How does an antibody grip a helical surface where acidic side chains sit among aromatic and aliphatic ones? It must cover the greasy patches without burying a charge that has no partner. That is the problem posed by this PH domain-containing protein from the Terrabacteria group.

Target sequence: MKNVTKDERENWIINIENTASTISSQLGSAVVDGVFQRYGAHSVENLNPSDLPDVFSELYAIEADLR

Starting antibody Fv: VH: QVQLVQSGAEVKETGESLNISCKVSGNSYTYFSVSWVRQMPGNGLEWMGRISLDLSKANYRPSFQGHVTISADKSTSTAYLQWRSLKASDTAMYYCARRVYYSGSSSSENKETGIWGQGTMVTVSS VL: EIVMTQSPLTLPVTPGAPASISCRSSQSLLVNPNFSFLDWYLQKPGQSPQLLIYLASNRASGVPDRFSGSGSGTDFTLKISRVEAEDVGVYYCMQTVYPIDFGQGTRLEIK

Structure prediction before any mutation:
Amino acid sequence: MKNVTKDERENWIINIENTASTISSQLGSAVVDGVFQRYGAHSVENLNPSDLPDVFSELYAIEADLR
Amino acid sequence: QVQLVQSGAEVKETGESLNISCKVSGNSYTYFSVSWVRQMPGNGLEWMGRISLDLSKANYRPSFQGHVTISADKSTSTAYLQWRSLKASDTAMYYCARRVYYSGSSSSENKETGIWGQGTMVTVSS
Amino acid sequence: EIVMTQSPLTLPVTPGAPASISCRSSQSLLVNPNFSFLDWYLQKPGQSPQLLIYLASNRASGVPDRFSGSGSGTDFTLKISRVEAEDVGVYYCMQTVYPIDFGQGTRLEIK
Repeated sequence: MKNVTKDERENWIINIENTASTISSQLGSAVVDGVFQRYGAHSVENLNPSDLPDVFSELYAIEADLR
Repeated sequence: QVQLVQSGAEVKETGESLNISCKVSGNSYTYFSVSWVRQMPGNGLEWMGRISLDLSKANYRPSFQGHVTISADKSTSTAYLQWRSLKASDTAMYYCARRVYYSGSSSSENKETGIWGQGTMVTVSS
Repeated sequence: EIVMTQSPLTLPVTPGAPASISCRSSQSLLVNPNFSFLDWYLQKPGQSPQLLIYLASNRASGVPDRFSGSGSGTDFTLKISRVEAEDVGVYYCMQTVYPIDFGQGTRLEIK
């Protein structure tokens, strides 16, 4: 497990939010909520910083299906 | 635990149709997509396309567009790869794979990493 | 149309020695300024492929720490610090930026 700096955390959160917004607009918020729930979170702010890269990767893979 | 179970090996002749399947069992994900990957004898891996089980919409590598059909039945959690008319060059191993989900969680008990089916060997003779 | 080029295509290695496999993409795999969408897979003889490394440098769950990935943008390296007999197989890099594509594979052999 890798510690995430404050600047890295902020960058991951911005990218997660942008990707999640795209997914929610096309598939509904339940898909995004499901991803967060597997990491024990209700929102991006609740995510453990060490999980942020994994959460982004999952959301990015879903967004890629939309393109 | 999620598993992808593929239909059995096929021996066919040129011009015949074929439908092979990939059943997703134990799915705990809200969203799921399946890719199909071809491996011709002695060759590397080639991504063919993917389908979202939720959208029932496929995306194809351009070289496979029109040659195969990728479909899904969400009610049975099954993805399909179909040929209307097989060619000898379709002889290959075919894998279904979960769209790569990056599960590097710190918990070793929740190992949910890239999942591949066992493969379906398709042999097409002239 | 991103072309993925691996080298070497065949890699004979003495047991216990380090190994290094290169993957180069014809276009940058960076998504936003900091994320390279490049994964590494191992296909052992007679088996389905298995994920080793994702996002260029992150080990998948259960992958031994002797495996490491590095690189960014267009040039990527997979390293094995001490090759073991169980590491025999074909290693593929794969990009997920514009339709998924694999490198040609690198066959690792014990010599």

Computed structures and outcomes, rather than experiments, underlie every statement about binding here. Antibody residues are marked VH or VL, target residues are unmarked, and numbering is sequential along each chain. Each design is built on the best so far, the incumbent, and compared with it.

What does VH N110T, in CDR-H3, do? It ranks about level with the starting design, which remains the incumbent. The start has no reliable placement on the target, and the threonine finds no lasting partner there.

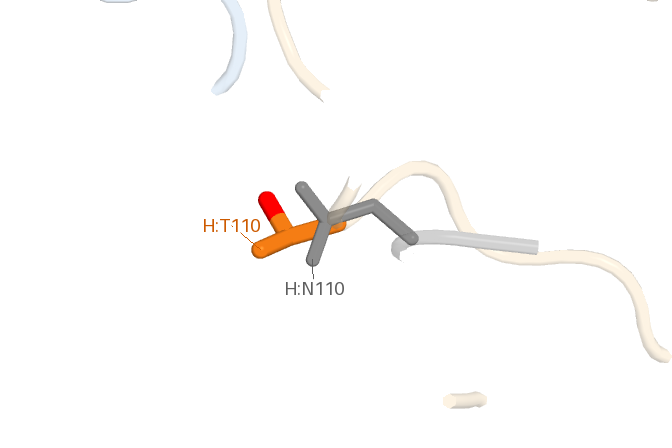
VH N110T, with no target residue near enough to draw; close-ups show old side chains in gray, new ones in orange and target residues in blue. Here and below, any dashes link polar atoms that lie close in one sampled model; the discussion ignores those that don't recur across predictions.

How does VH Y29W fare in CDR-H1? It makes little difference in silico and is not kept. The tryptophan lies against R38 and E58, a reasonable setting for a broad ring, but that contact brings no clear gain.

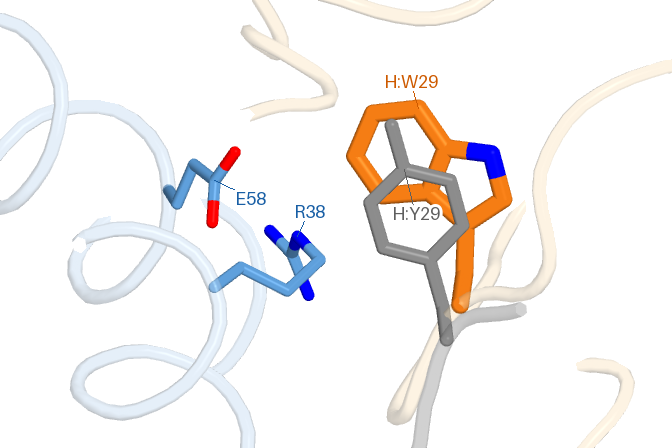
VH Y29W with target R38 and E58.

What about VH G104E, in CDR-H3? It outperforms the start in silico and becomes the incumbent. The glutamate has no persistent target contact, so direct interactions do not explain the gain. Replacing a flexible glycine may help the loop settle.

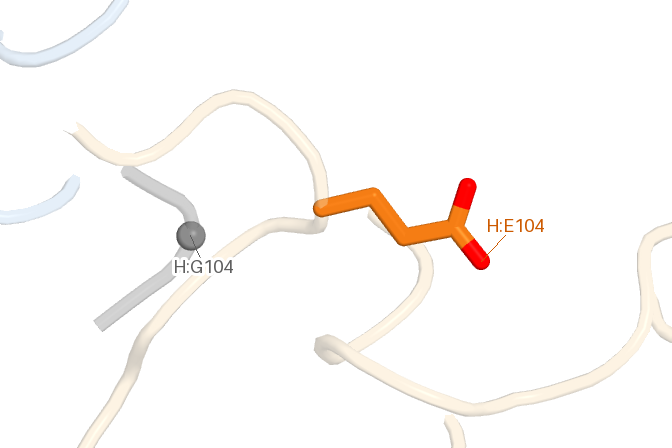
VH G104E, with the old binder laid onto the new pose and no target residue near enough to draw.

What follows from VH S33K, in CDR-H1? It is a far poorer predicted binder and is dropped. The serine hydrogen-bonds to D65, whereas the lysine design cannot be placed reliably. Lysine has the charge to suit an aspartate, but is probably too long for this spot.

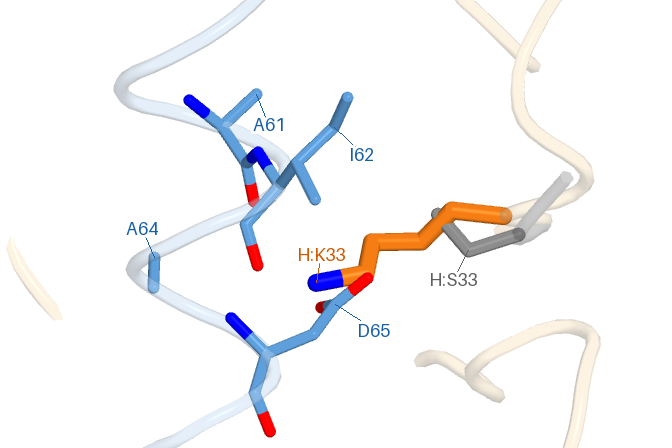
VH S33K, laid onto the earlier pose, with target A61, I62, A64 and D65.

How does VL F37Y, in CDR-L1, compare? It ranks worse, and the incumbent stays. The phenylalanine rests against F56 and Y60, and with tyrosine the pose becomes uncertain. The added hydroxyl may be crowded or lack a partner in this aromatic patch.

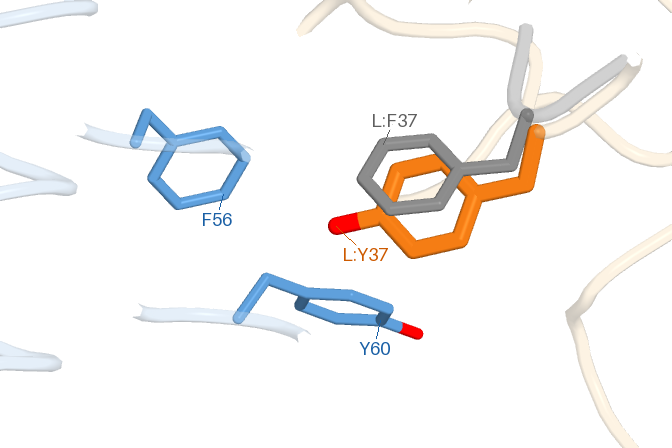
VL F37Y, laid onto the earlier pose, with target F56 and Y60.

What does VH Y29L do in CDR-H1? It is predicted to weaken binding and is set aside. The incumbent's tyrosine leans on R38, while leucine leaves no dependable pose. Since tryptophan was neutral in the starting design, a flat aromatic face may be what suits this arginine.

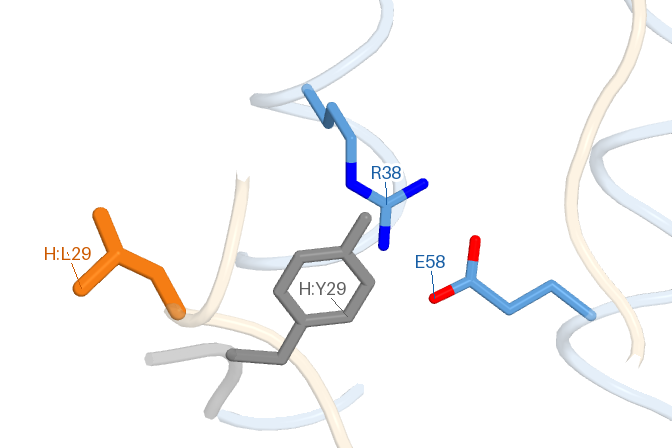
VH Y29L with target R38 and E58.

What happens when VH Y31D, VH R99L, VH Y102H and VL L55I come together? The design underperforms badly in silico and is discarded. In the incumbent, VH Y31 covers L27, V31 and I62 and hydrogen-bonds to D65. VH R99 grazes A61, VH Y102 meets Y39, and VL L55 in CDR-L2 meets P53. The new design has no trustworthy pose. An aspartate facing hydrophobic residues and another acid looks unfavorable, but no single change can be blamed.

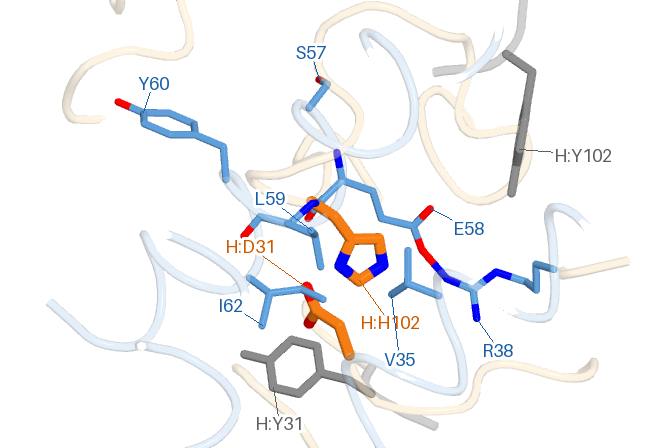
VH Y31D and VH Y102H, laid onto the earlier pose, with target residues including V35, R38, E58 and I62.

And VH R99F alone, in CDR-H3? It is predicted to bind more weakly, so arginine stays. The arginine only brushes A61, yet the pose is uncertain without it. That light contact explains little, though the positive charge may matter near an acidic surface.

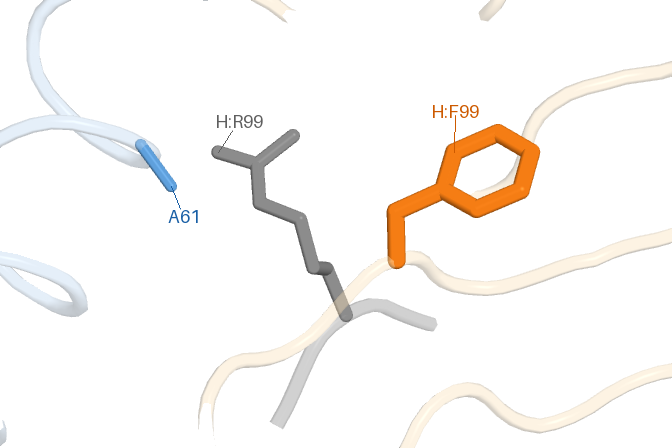
VH R99F with target A61.

Where does VL F35I, in CDR-L1, land? It is a better predicted binder and takes over as incumbent. Isoleucine touches W12 and F56 just as phenylalanine did. The unchanged partners leave the gain unexplained, although a smaller, branched side chain may fit these rings more comfortably.

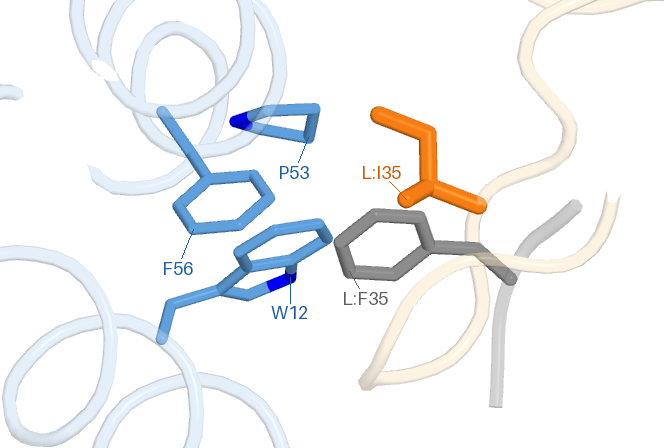
VL F35I with target W12, P53 and F56.

What comes of combining VH T30P, VH L55I, VH S106R and VL N32M? The set is predicted to strengthen binding, and all of it is carried forward. VH P30 sits against G34 and V35, where threonine only skimmed the helix, and VH I55 in CDR-H2 keeps the contact with L27. VH R106 replaces serine's faint contacts by lying against Y39 and forming a salt bridge with D51. VL M32 trades a hydrogen bond to N15 for close contact with W12, N15 and F56.

The pose also shifts. VH R50 and VH R99 gain hydrogen bonds to the backbones of D65 and A61 respectively, while VH K57 loses its own to D65 and R67, and VH Y31 leaves V31. Better charge pairing and hydrophobic cover are plausible causes, but the credit belongs to the set.

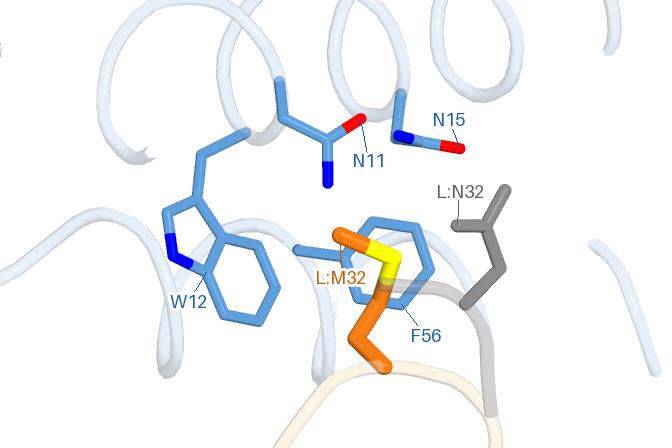
VL N32M with target N11, W12, N15 and F56.

How do VH I55Q, VH R99W and VH S103Y perform together? They rank far worse and are not kept. In the incumbent, VH I55 contacts L27, VH R99 forms a salt bridge with D65, and VH S103 hydrogen-bonds to R38, Y39 and E58. With the changes, no reliable pose emerges. Lost hydrophobic contact, lost charge and added bulk could each contribute.

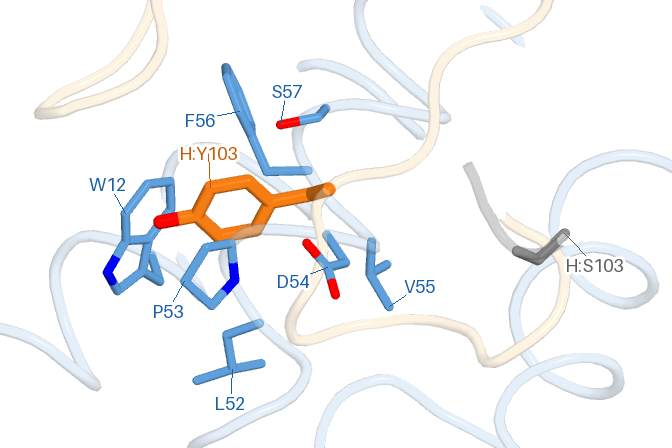
VH S103Y, laid onto the earlier pose, with target residues including W12, P53, D54, F56 and S57.

What is the effect of VL T96S, in CDR-L3? The design is predicted to bind far more weakly, and the incumbent holds. Threonine just reaches A64, and serine just reaches Y60. Elsewhere, VL V97 loses its backbone hydrogen bond to R67 and VH R99 its bond to the A61 backbone, although VH Y31 regains V31 and VH K57 regains R67. The threonine methyl may help position the loop, an indirect role that its own contacts would not reveal.

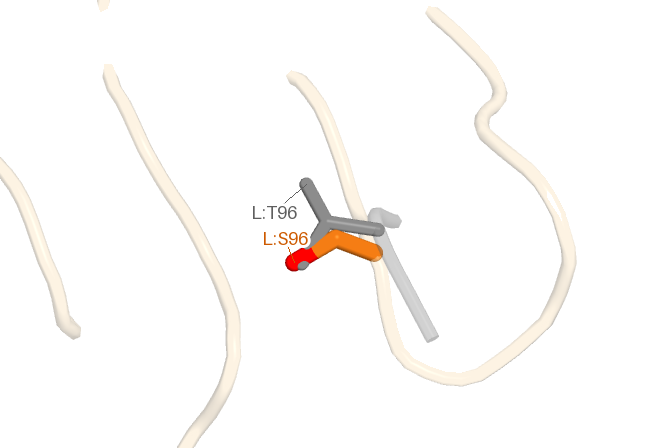
VL T96S, with no target residue near enough to draw.

What do VH D54N, VH S103G and VL P99G yield? Together they outperform the incumbent in silico and replace it. VH N54 lightly touches L27 and V31, where aspartate had no steady partner. VH G103 gives up serine's network and makes a backbone hydrogen bond to R38. VL position 99 has no lasting contact before or after. VH Y29 now reaches I62 and VH Y101 reaches A61 and I62, while VH Y31 loses its hydrogen bond to D65 and VL F37 leaves S57. Shedding an acid and freeing the loops may let the tyrosines seat better, but the changes are not tested separately.

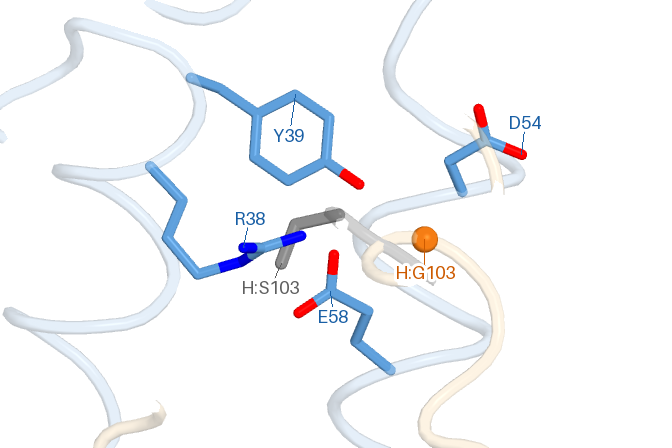
VH S103G with target R38, Y39, D54 and E58.

How does VH T113S fare in CDR-H3? Predicted binding is essentially unchanged, and threonine stays. Neither side chain holds a contact with the target. VH R106 loses some close contact with D54, at no evident cost.

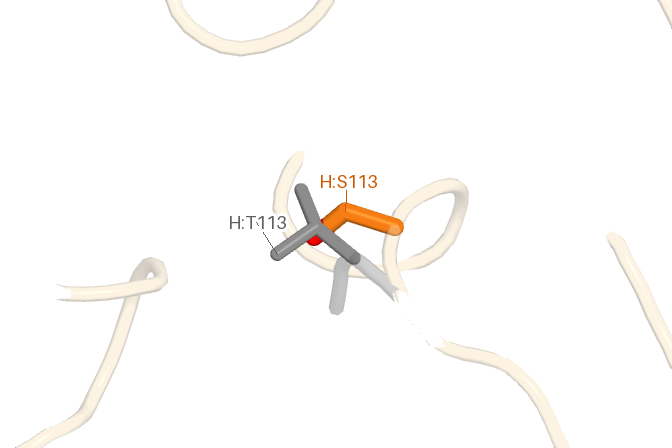
VH T113S, with no target residue near enough to draw.

What results from VH P30D, VH Y31G, VH E104N and VH R106G? This is a much poorer predicted binder, and it is dropped. The CDR-H1 changes give up contacts with G34, V35, L27, I62 and D65, and VH G106 cannot replace arginine's salt bridges to D51 and D54. VH N104 touches Y39 in place of a backbone hydrogen bond to E58. VH Y29 also leaves E58 and I62, and VH Y101 leaves A61. The combined loss probably explains the fall, though the shares are unknown.

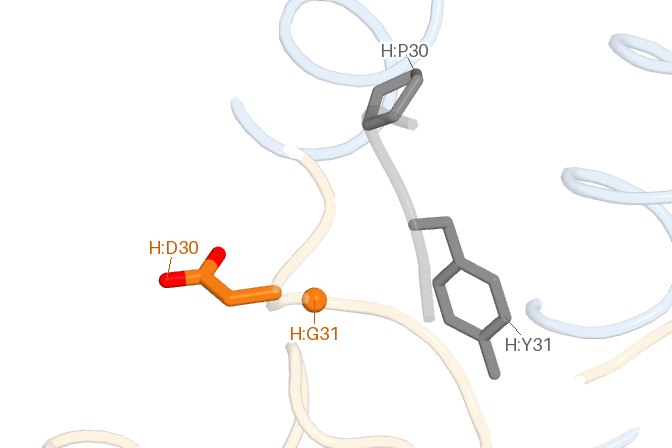
VH Y31G and VH P30D, with the old binder laid onto the new pose and no target residue near enough to draw.

What about VL M32L, in CDR-L1? It underperforms in silico, so methionine is retained. Leucine meets the same W12, N15 and F56, but VH R106 loses its salt bridge to D51. Unbranched, flexible methionine may fit this patch without disturbing the rest of the pose.

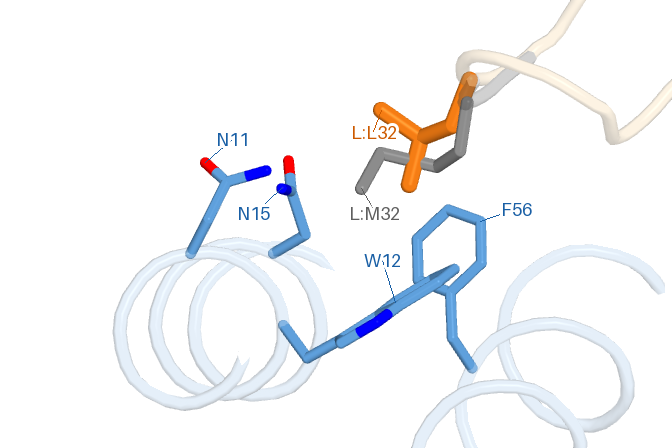
VL M32L with target N11, W12, N15 and F56.

The overall best design carries VH T30P, D54N, L55I, S103G, G104E and S106R, with VL N32M, F35I and P99G. It ranks far better than the start, and its interface is predicted with confidence.

Final sequence: VH: QVQLVQSGAEVKETGESLNISCKVSGNSYPYFSVSWVRQMPGNGLEWMGRISLNISKANYRPSFQGHVTISADKSTSTAYLQWRSLKASDTAMYYCARRVYYGESRSSENKETGIWGQGTMVTVSS VL: EIVMTQSPLTLPVTPGAPASISCRSSQSLLVMPNISFLDWYLQKPGQSPQLLIYLASNRASGVPDRFSGSGSGTDFTLKISRVEAEDVGVYYCMQTVYGIDFGQGTRLEIK

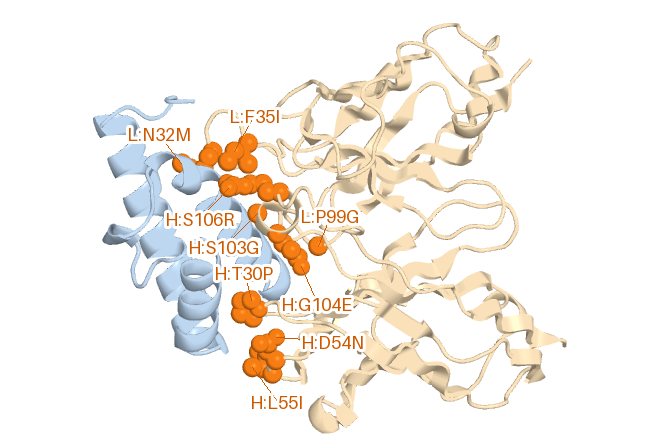
The final complex, with the target in pale blue, the binder in pale orange and side chains that differ from the start as orange spheres.

The predictions favor a binder that meets this target's acids with positive charge and well-placed hydrogen bonds. D65 is the hub, taking salt bridges from VH R50 and VH R99 and hydrogen bonds from VH S33 and VH Y101. VH R106 pairs with D51 and D54. Around these, an aromatic at VH 29 lies over R38 and E58, tyrosines at VH 31, 101 and 102 cover the stretch from S57 to D65, and VH P30 and VH I55 meet V35 and L27. VH G103, VH E104 and VL V97 bond through their backbones.

On the light chain, the predictions favor nonpolar side chains against W12, F56 and Y60: methionine at VL 32, isoleucine at VL 35 and phenylalanine at VL 37, alongside VL V31. Changes tested singly argue against lysine at VH 33, leucine at VH 29 or VL 32, phenylalanine at VH 99, an added hydroxyl at VL 37 and a lost methyl at VL 96. The preferences at VH 30, 31, 55, 102, 103 and 106 are less certain, because those positions change only in combination.